# Shaping an antibody against an actinomycete reductase

The target is a nitroreductase/quinone reductase family protein from Actinomycetes. The site spans a short strand, helices and neighboring loops.

Target sequence: MTLEVPGRRTRRTTAVPLALAEHEGERYLVAILGADTHWVRNVHANGNRGVLRRGRRETVQLEEVDPGDSAPILRHYLTCAPGARPHLPVDQRAALEDFERIAPQFPVFRLSTDIPVTEKNPRDDFESGEERT

Starting antibody Fv: VH: EVQLQQSGVELVRAGSSVKMSCKASGYTFTDYSMNWVKQRPGQGLEWIGYNLPEIDKTTYNEKFKGKTTLTVDKSSNTAYMQLRSLTSEDSAVYFCARVPLFTPEPQFDYWGQGTTLTVSS VL: DIQMTQIPSSLSASLGDRVSISCRASQDIYNSVNWYQQKPDGTIKLLIYFTNKLQSGVPSRFSGSGSGTDYSLTISNLEQEDIATYFCQQVDKFPFTFGGGTKLEIK

A model of the two together, with the target as the first chain:
């Protein structure tokens, strides 16, 4: 799966392959290389928005999960994304407390569909959350 | 096509330093980590560490910490490995190899041809 | 560090044979095993990743299997070009570690 975000310096679209985790009905991305990577910085510079490409394009909002709440998501992520395992200093079988200790190092983002507020002058209606009447 | 072209044979004296290169072409340099691997004659392979070119972050196998410095030059798509305080234990073939970032399964999918280092007393 | 114990260290077989090479990890590595071929000229290429996924361009006579701590590479219908040294590698935890290698010869 790919996250597309404008580059913070160039404003040209960047595309980053990332593993998506589904946990308790929500979708998550994890910054396994930390907050200083270009894609995390680009997301912040783009108002915490991006385009998720998974065969289809979806505009998403990326909400950062508080580190106090992210430990279960991080543990689940290691089962979904084997490539993350070397980068985390804990095993996927470690106690939840061990994930709580490291959680501040690995930002977690919850994804939701970014539906523009319905207005009389939308320029592009892709993925709009139009009212069904 | 993907290529990792390593610098030529090195013959150096014990106690000196050497810096070898790995020039990448045919792909987006910052989408991959650059890894380094040591092979002594008749022996297996040892992972030295990697550099993440996007953020110039390096992770070392603890065994090689202090012996090696891994760097990159993004403008020339070239990774470098410096070995210091050379001894006969450092005589080996050294490979660079790339690993795709953020893929579900890490794999060293392309390797350089290797650089032979011989350390003389 | 995760130790990868690879057996046998050398192997002699005939053209057309089926051979298997074993790797045992010192702990569970959750299928995070790759297999590499090093030709006599020293060049290395990836054969199999994540236990059983065949790298593009690698003949289907190469296959991998295993779980937990025990993994294997199988080569069916051996060909002359398969003369090489084969290595397993775990990629579950840093440092990444390799098996000691298996030198395959065709008699």
């Amino acid at each position: 799966m790919t996250l597309e975000v404008p580059g913070r310096r160039t404003r040209r679209t960047t595309a980053v392959p990332l593993a998506l985790a589904e946990h308790e009905g929500e979708r998550y991305l994890v910054a396994i290389l930390g907050a200083d990577t270009h894609w995390v910085r680009n997301v912040h510079a783009n108002g915490n928005r991006g385009v998720l490409r998974r065969g289809r394009r979806e505009t998403v909002q990326l909400e950062e999960v508080d580190p106090g709440d992210s430990a279960p998501i991080l543990r689940h992520y290691l089962t979904c994304a084997p490539g993350a395992r070397p980068h985390l200093p804990v095993d996927q079988r470690a106690a939840l407390e061990d994930f709580e200790r490291i959680a501040p190092q690995f930002p977690v983002f919850r994804l939701s569909t970014d539906i523009p507020v319905t207005e009389k002058n939308p320029r592009d209606d892709f993925e709009s959350g139009e009212e069904r009447t | 096509e993907v290529q990792l072209q390593q610098s030529g044979v090195e013959l150096v004296r014990a106690g000196s330093s050497v810096k070898m290169s790995c020039k990448a072409s045919g792909y987006t340099f910052t989408d991959y980590s650059m890894n380094w691997v040591k092979q002594r004659p008749g022996q297996g392979l040892e992972w030295i560490g990697y550099n993440l070119p996007e953020i110039d972050k390096t992770t070392y196998n603890e065994k090689f910490k202090g012996k090696t410095t891994l760097t990159v030059d993004k403008s020339s798509n070239t990774a470098y490995m410096q070995l210091r305080s050379l001894t006969s234990e450092d005589s080996a073939v050294y490979f660079c190899a790339r690993v795709p970032l953020f893929t579900p399964e890490p794999q060293f999918d392309y390797w350089g041809q290797g650089t032979t280092l011989t350390v003389s007393s | 560090d995760i130790q990868m114990t690879q057996i046998p260290s050398s192997l002699s077989a005939s053209l057309g044979d089926r051979v298997s090479i074993s790797c045992r990890a010192s702990q569970d590595i959750y299928n995070s095993v790759n297999w590499y071929q090093q030709k006599p000229d020293g060049t290395i290429k990836l054969l199999i990743y994540f236990t059983n996924k065949l790298q593009s361009g690698v003949p289907s006579r190469f296959s991998g299997s295993g779980s937990g701590t025990d993994y294997s590479l199988t080569i069916s219908n051996l060909e002359q070009e398969d003369i090489a040294t084969y290595f397993c590698q775990q990629v579950d935890k840093f440092p990444f570690t390799f098996g000691g290698g298996t030198k395959l010869e065709i008699k």

Numbering runs sequentially along each chain. All structures and outcomes are model predictions, and experiments might disagree.

## Step 1

Q: How do heavy-chain E to A at position 54, L to S at 101 and F to L at 102 change affinity?

A: They probably lower it sharply, so the start remains the working design. The variant cannot be placed reliably. Originally, E54 hydrogen-bonds to target H38's backbone, L101 grazes P17, and F102 lies against V16, L18, I32 and L33. Shrinking all three plausibly removes too much support.

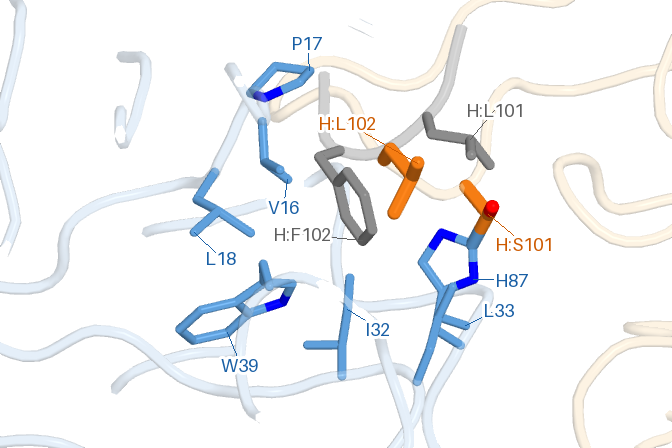
Heavy-chain F to L at 102 and L to S at 101 near target V16, L18 and L33, with old side chains gray, new ones orange and target residues blue. Here and below, any dashes link polar atoms that lie close in one sampled model; the text counts only contacts that most of the models share.

## Step 2

Q: Keep, cut or indifferent: heavy-chain P to V at position 104?

A: Keep; predicted binding improves greatly. This CDR-H3 residue loses its backbone hydrogen bond with target G83, and light-chain contacts with R85 thin out. However, heavy-chain T103 gains target A19 and E105 gains P82. Removing proline's rigid ring may let the loop settle better.

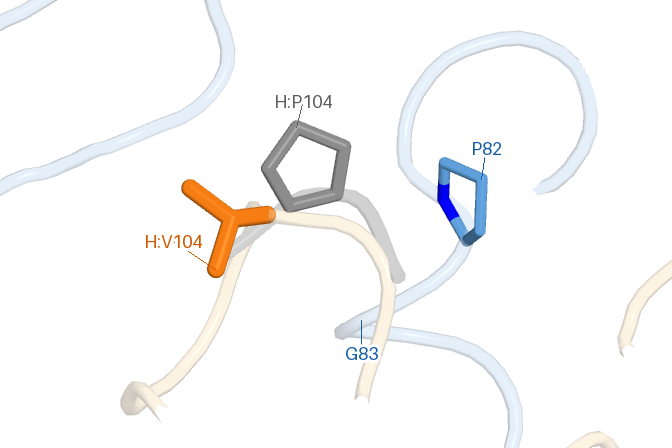
Heavy-chain P to V at 104, with target P82 and G83.

## Step 3

Q: Is light-chain D to Q at position 92 enhancing, neutral or detrimental?

A: Detrimental, by prediction, so it is dropped. In CDR-L3, glutamine removes a like-charge pairing with target D91, touches R85 and hydrogen-bonds to target Q92. But light-chain K93 loses its salt bridge to D91, and heavy-chain E54 its bond to H38, perhaps outweighing those gains.

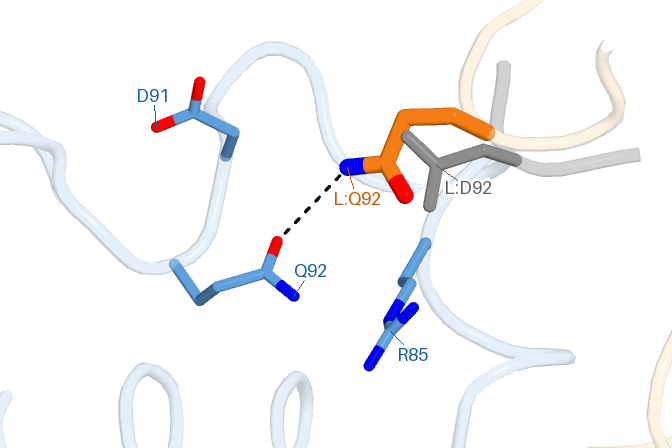
Light-chain D to Q at 92, with target R85, D91 and Q92.

## Step 4

Q: What happens to affinity with heavy-chain D to N at position 31, E to D at 54 and E to Y at 105, plus light-chain F to L at 94?

A: It probably rises, and all four join the working design. The shorter D54, in CDR-H2, adds hydrogen bonds to target T37 and H38 and contact with L33. N31 newly brushes the target strand, Y105 retains P82, and L94 retains P86 but leaves H87. The richer CDR-H2 bonding may help, though no substitution is isolated.

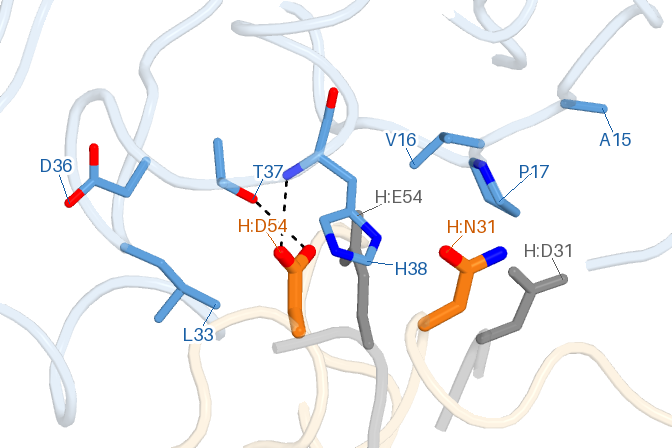
Heavy-chain E to D at 54 and D to N at 31, with target A15, T37 and H38.

## Step 5

Q: What is the call on light-chain F to Y at position 50, L to S at 94 and F to H at 96?

A: Cut; predicted binding worsens greatly, and no dependable placement emerges. Previously, F50 covers target P82, while L94 and F96 cover P86. Proline rings suit nonpolar partners, so these more polar replacements may weaken the grip.

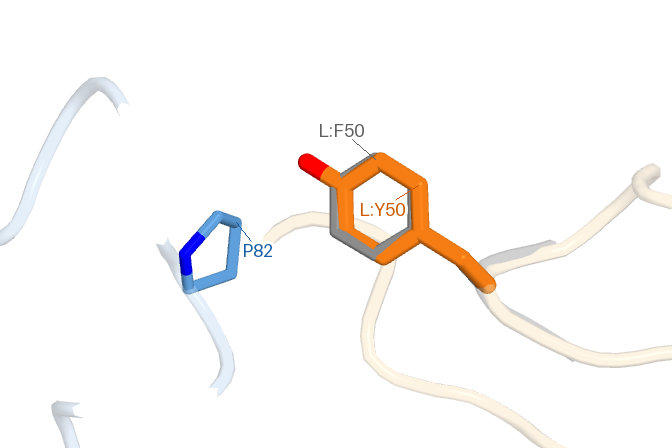
Light-chain F to Y at 50, with target P82.

## Step 6

Q: How would you classify heavy-chain T to I at position 30 and D to S at 54, with light-chain Y to G at 30?

A: Strongly detrimental in the model, and discarded. I30 preserves contact with target H38, but S54 loses aspartate's hydrogen bonds to T37 and H38. Light-chain G30 keeps the backbone bond to R85, yet has no side chain for target Q92 and R93. Either loss could matter.

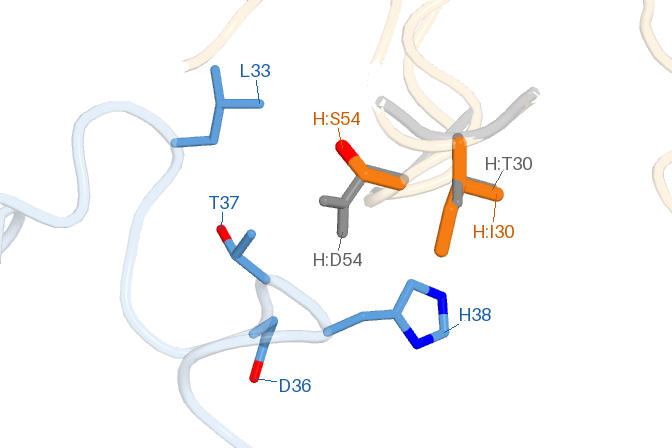
Heavy-chain D to S at 54 and T to I at 30, with target T37 and H38.

## Step 7

Q: How does light-chain F to Q at position 50 change affinity?

A: It probably lowers it sharply, so F50 stays. Glutamine hardly reaches target P82, and light-chain Y30 and S32 lose their hydrogen bonds to R85. An aromatic face in CDR-L2 apparently both covers the proline and steadies neighboring contacts.

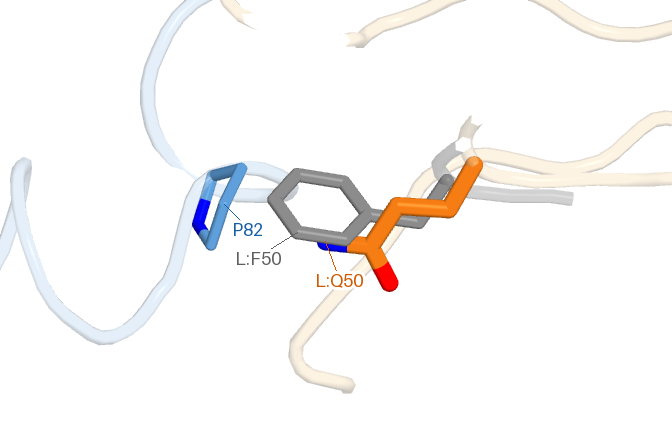
Light-chain F to Q at 50, with target P82.

## Step 8

Q: Keep, cut or indifferent: heavy-chain G to M at position 26 and T to Y at 103, with light-chain S to L at 32 and F to H at 96?

A: Cut; predicted binding is far worse. Position 26 stays off the interface, while Y103 and H96 loosen contact with target P17 and P86, respectively. L32 cannot make serine's hydrogen bond to R85. It instead touches P82, possibly displacing light-chain F50, which loses that contact.

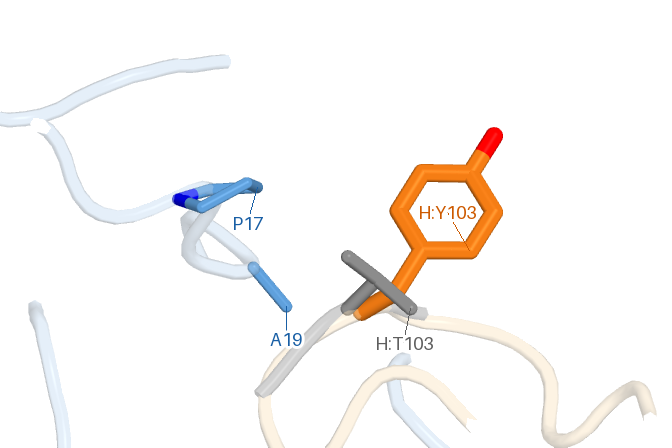
Heavy-chain T to Y at 103, with target P17 and A19.

## Step 9

Q: Is heavy-chain T to E at position 103 enhancing, neutral or detrimental?

A: Neutral, as predicted, so T103 stays. Both side chains rest against target P17. Glutamate's carbon stem can presumably supply that contact, while its charge gains no partner.

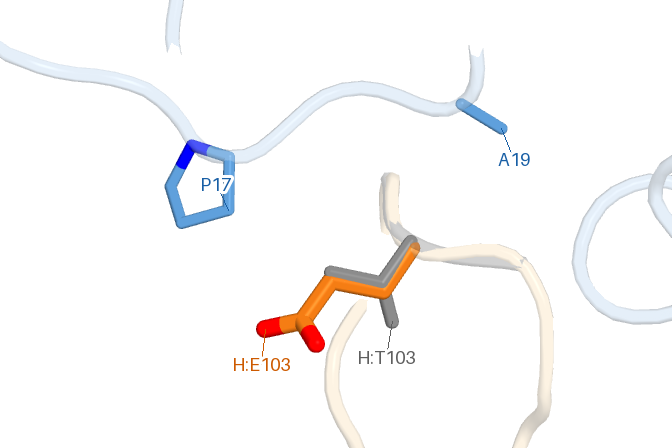
Heavy-chain T to E at 103, with target P17 and A19.

## Step 10

Q: How does affinity respond to heavy-chain L to I at position 52 and F to N at 102, with light-chain F to W at 50?

A: It probably falls, and the set is dropped. I52 sits closer against target L33, and W50 still covers P82. N102 keeps L18 and the backbone bond with A19 but abandons V16, L33 and W39. A small polar residue likely fills this hydrophobic patch poorly, though it is not tested alone.

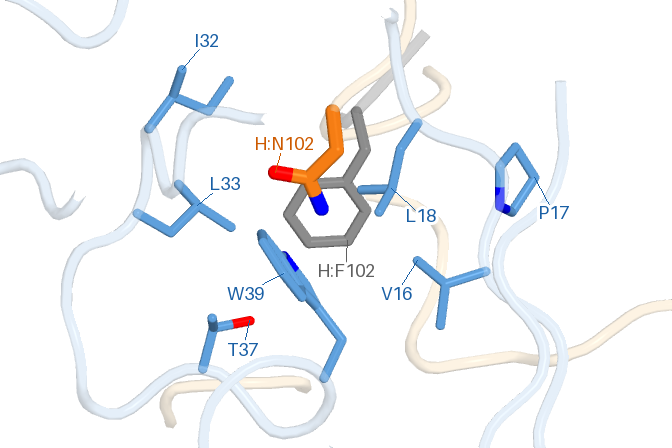
Heavy-chain F to N at 102, with target V16, L18, L33 and W39.

## Step 11

Q: What is your call on light-chain Q to D at position 27?

A: Indifferent; predicted binding is flat, and Q27 stays. Glutamine makes no lasting contact, and aspartate only skims target R93. Opposite charges seem to offer little at this CDR-L1 fringe.

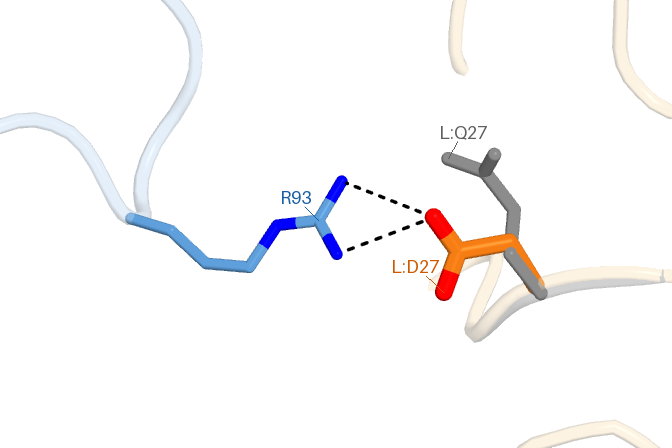
Light-chain Q to D at 27, with target R93.

## Step 12

Q: How would you classify heavy-chain D to E at position 54, I to V at 55 and V to P at 104, with light-chain Y to L at 30?

A: Strongly detrimental in the model, and discarded. E54 bonds less extensively to target T37 and H38, V55 withdraws from L33 and T37, and P104 loses A19. Light-chain L30 still touches R93 but loses the hydrogen bonds to it and R85. Restoring proline reverses step 2, making it a suspect.

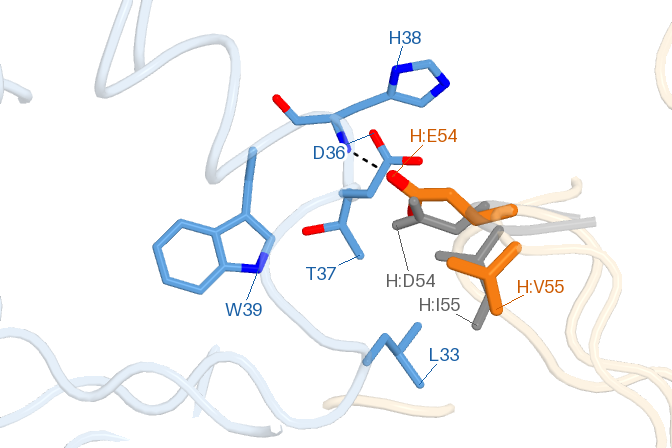
Heavy-chain D to E at 54 and I to V at 55, with target L33, T37 and H38.

## Step 13

Q: How does light-chain F to Y at position 50, alone, change affinity?

A: It probably leaves it about unchanged, so F50 stays. Either ring covers target P82. This suggests that step 5's decline owes more to the substitutions facing P86.

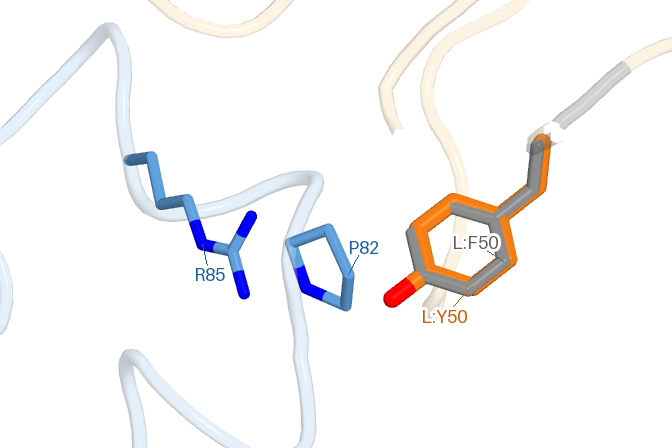
Light-chain F to Y at 50, with target P82 and R85.

## Step 14

Q: Keep, cut or indifferent: heavy-chain I to V at position 55, L to V at 101 and V to E at 104?

A: Keep all three; predicted binding improves. V101 meets target L33, which leucine only grazes, and V55 retains L33 but leaves T37. E104 preserves valine's A19 contact and backbone bond with G83. Heavy-chain F102 gains T37 as D54 loses its bond there. A closer fit around L33 may contribute, but credit cannot be divided.

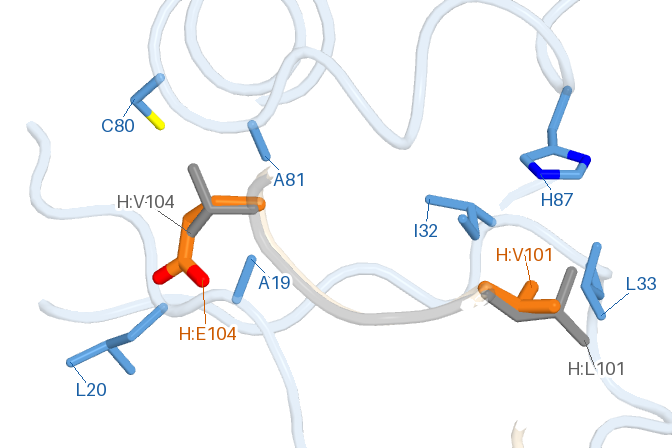
Heavy-chain V to E at 104 and L to V at 101, with target A19, I32 and L33.

## Step 15

Q: Enhancing, neutral or detrimental: heavy-chain F to W at position 102 and P to N at 106, with light-chain Y to R at 30?

A: Strongly detrimental, by prediction, so none is kept. W102 additionally reaches target I32 and W39, and N106 adds a hydrogen bond to G83. Light-chain R30 forms a salt bridge with D91 but loses tyrosine's hydrogen bonds and brings positive charge beside R85 and R93. Repulsion may outweigh the added contacts.

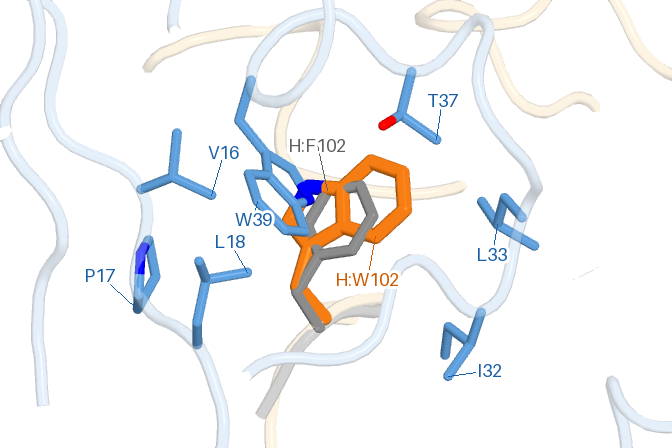
Heavy-chain F to W at 102, with target V16, L18, I32 and W39.

## What this target wants

The best design comes from step 14 and is predicted to bind far better than the start. It carries heavy-chain N31, D54, V55, V101, E104 and Y105, plus light-chain L94.

Final sequence: VH: EVQLQQSGVELVRAGSSVKMSCKASGYTFTNYSMNWVKQRPGQGLEWIGYNLPDVDKTTYNEKFKGKTTLTVDKSSNTAYMQLRSLTSEDSAVYFCARVPVFTEYPQFDYWGQGTTLTVSS VL: DIQMTQIPSSLSASLGDRVSISCRASQDIYNSVNWYQQKPDGTIKLLIYFTNKLQSGVPSRFSGSGSGTDYSLTISNLEQEDIATYFCQQVDKLPFTFGGGTKLEIK

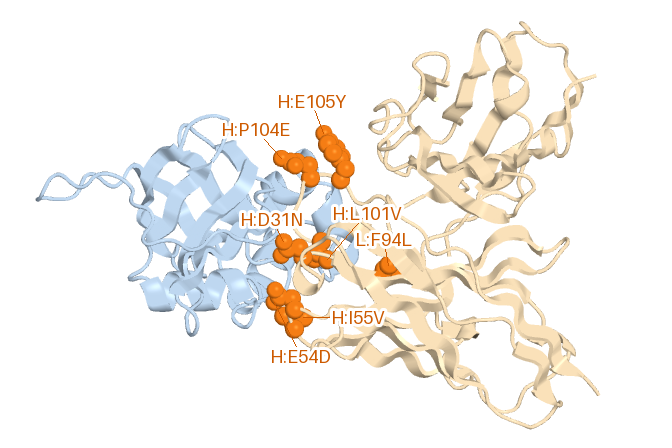
The final complex, with the target pale blue, the binder pale orange and side chains differing from the start as orange spheres.

On the heavy chain, the predictions favor F102 against target V16, L18 and L33, small hydrophobic residues at 55 and 101 beside L33, and D54 hydrogen-bonding to H38. Position 104 does better without proline, while 103 accepts threonine or glutamate.

On the light chain, they favor phenylalanine or tyrosine at 50 over target P82, and nonpolar residues at 94 and 96 over P86. Y30, S32, D92 and K93 supply polar partners for target R85, D91 and R93.

The predictions discourage small or polar replacements on the hydrophobic patches, and added positive charge beside the target's arginines. Evidence is firmest for heavy-chain 103 and 104 and light-chain 50 and 92; the other interface preferences are inferred from contacts and grouped substitutions.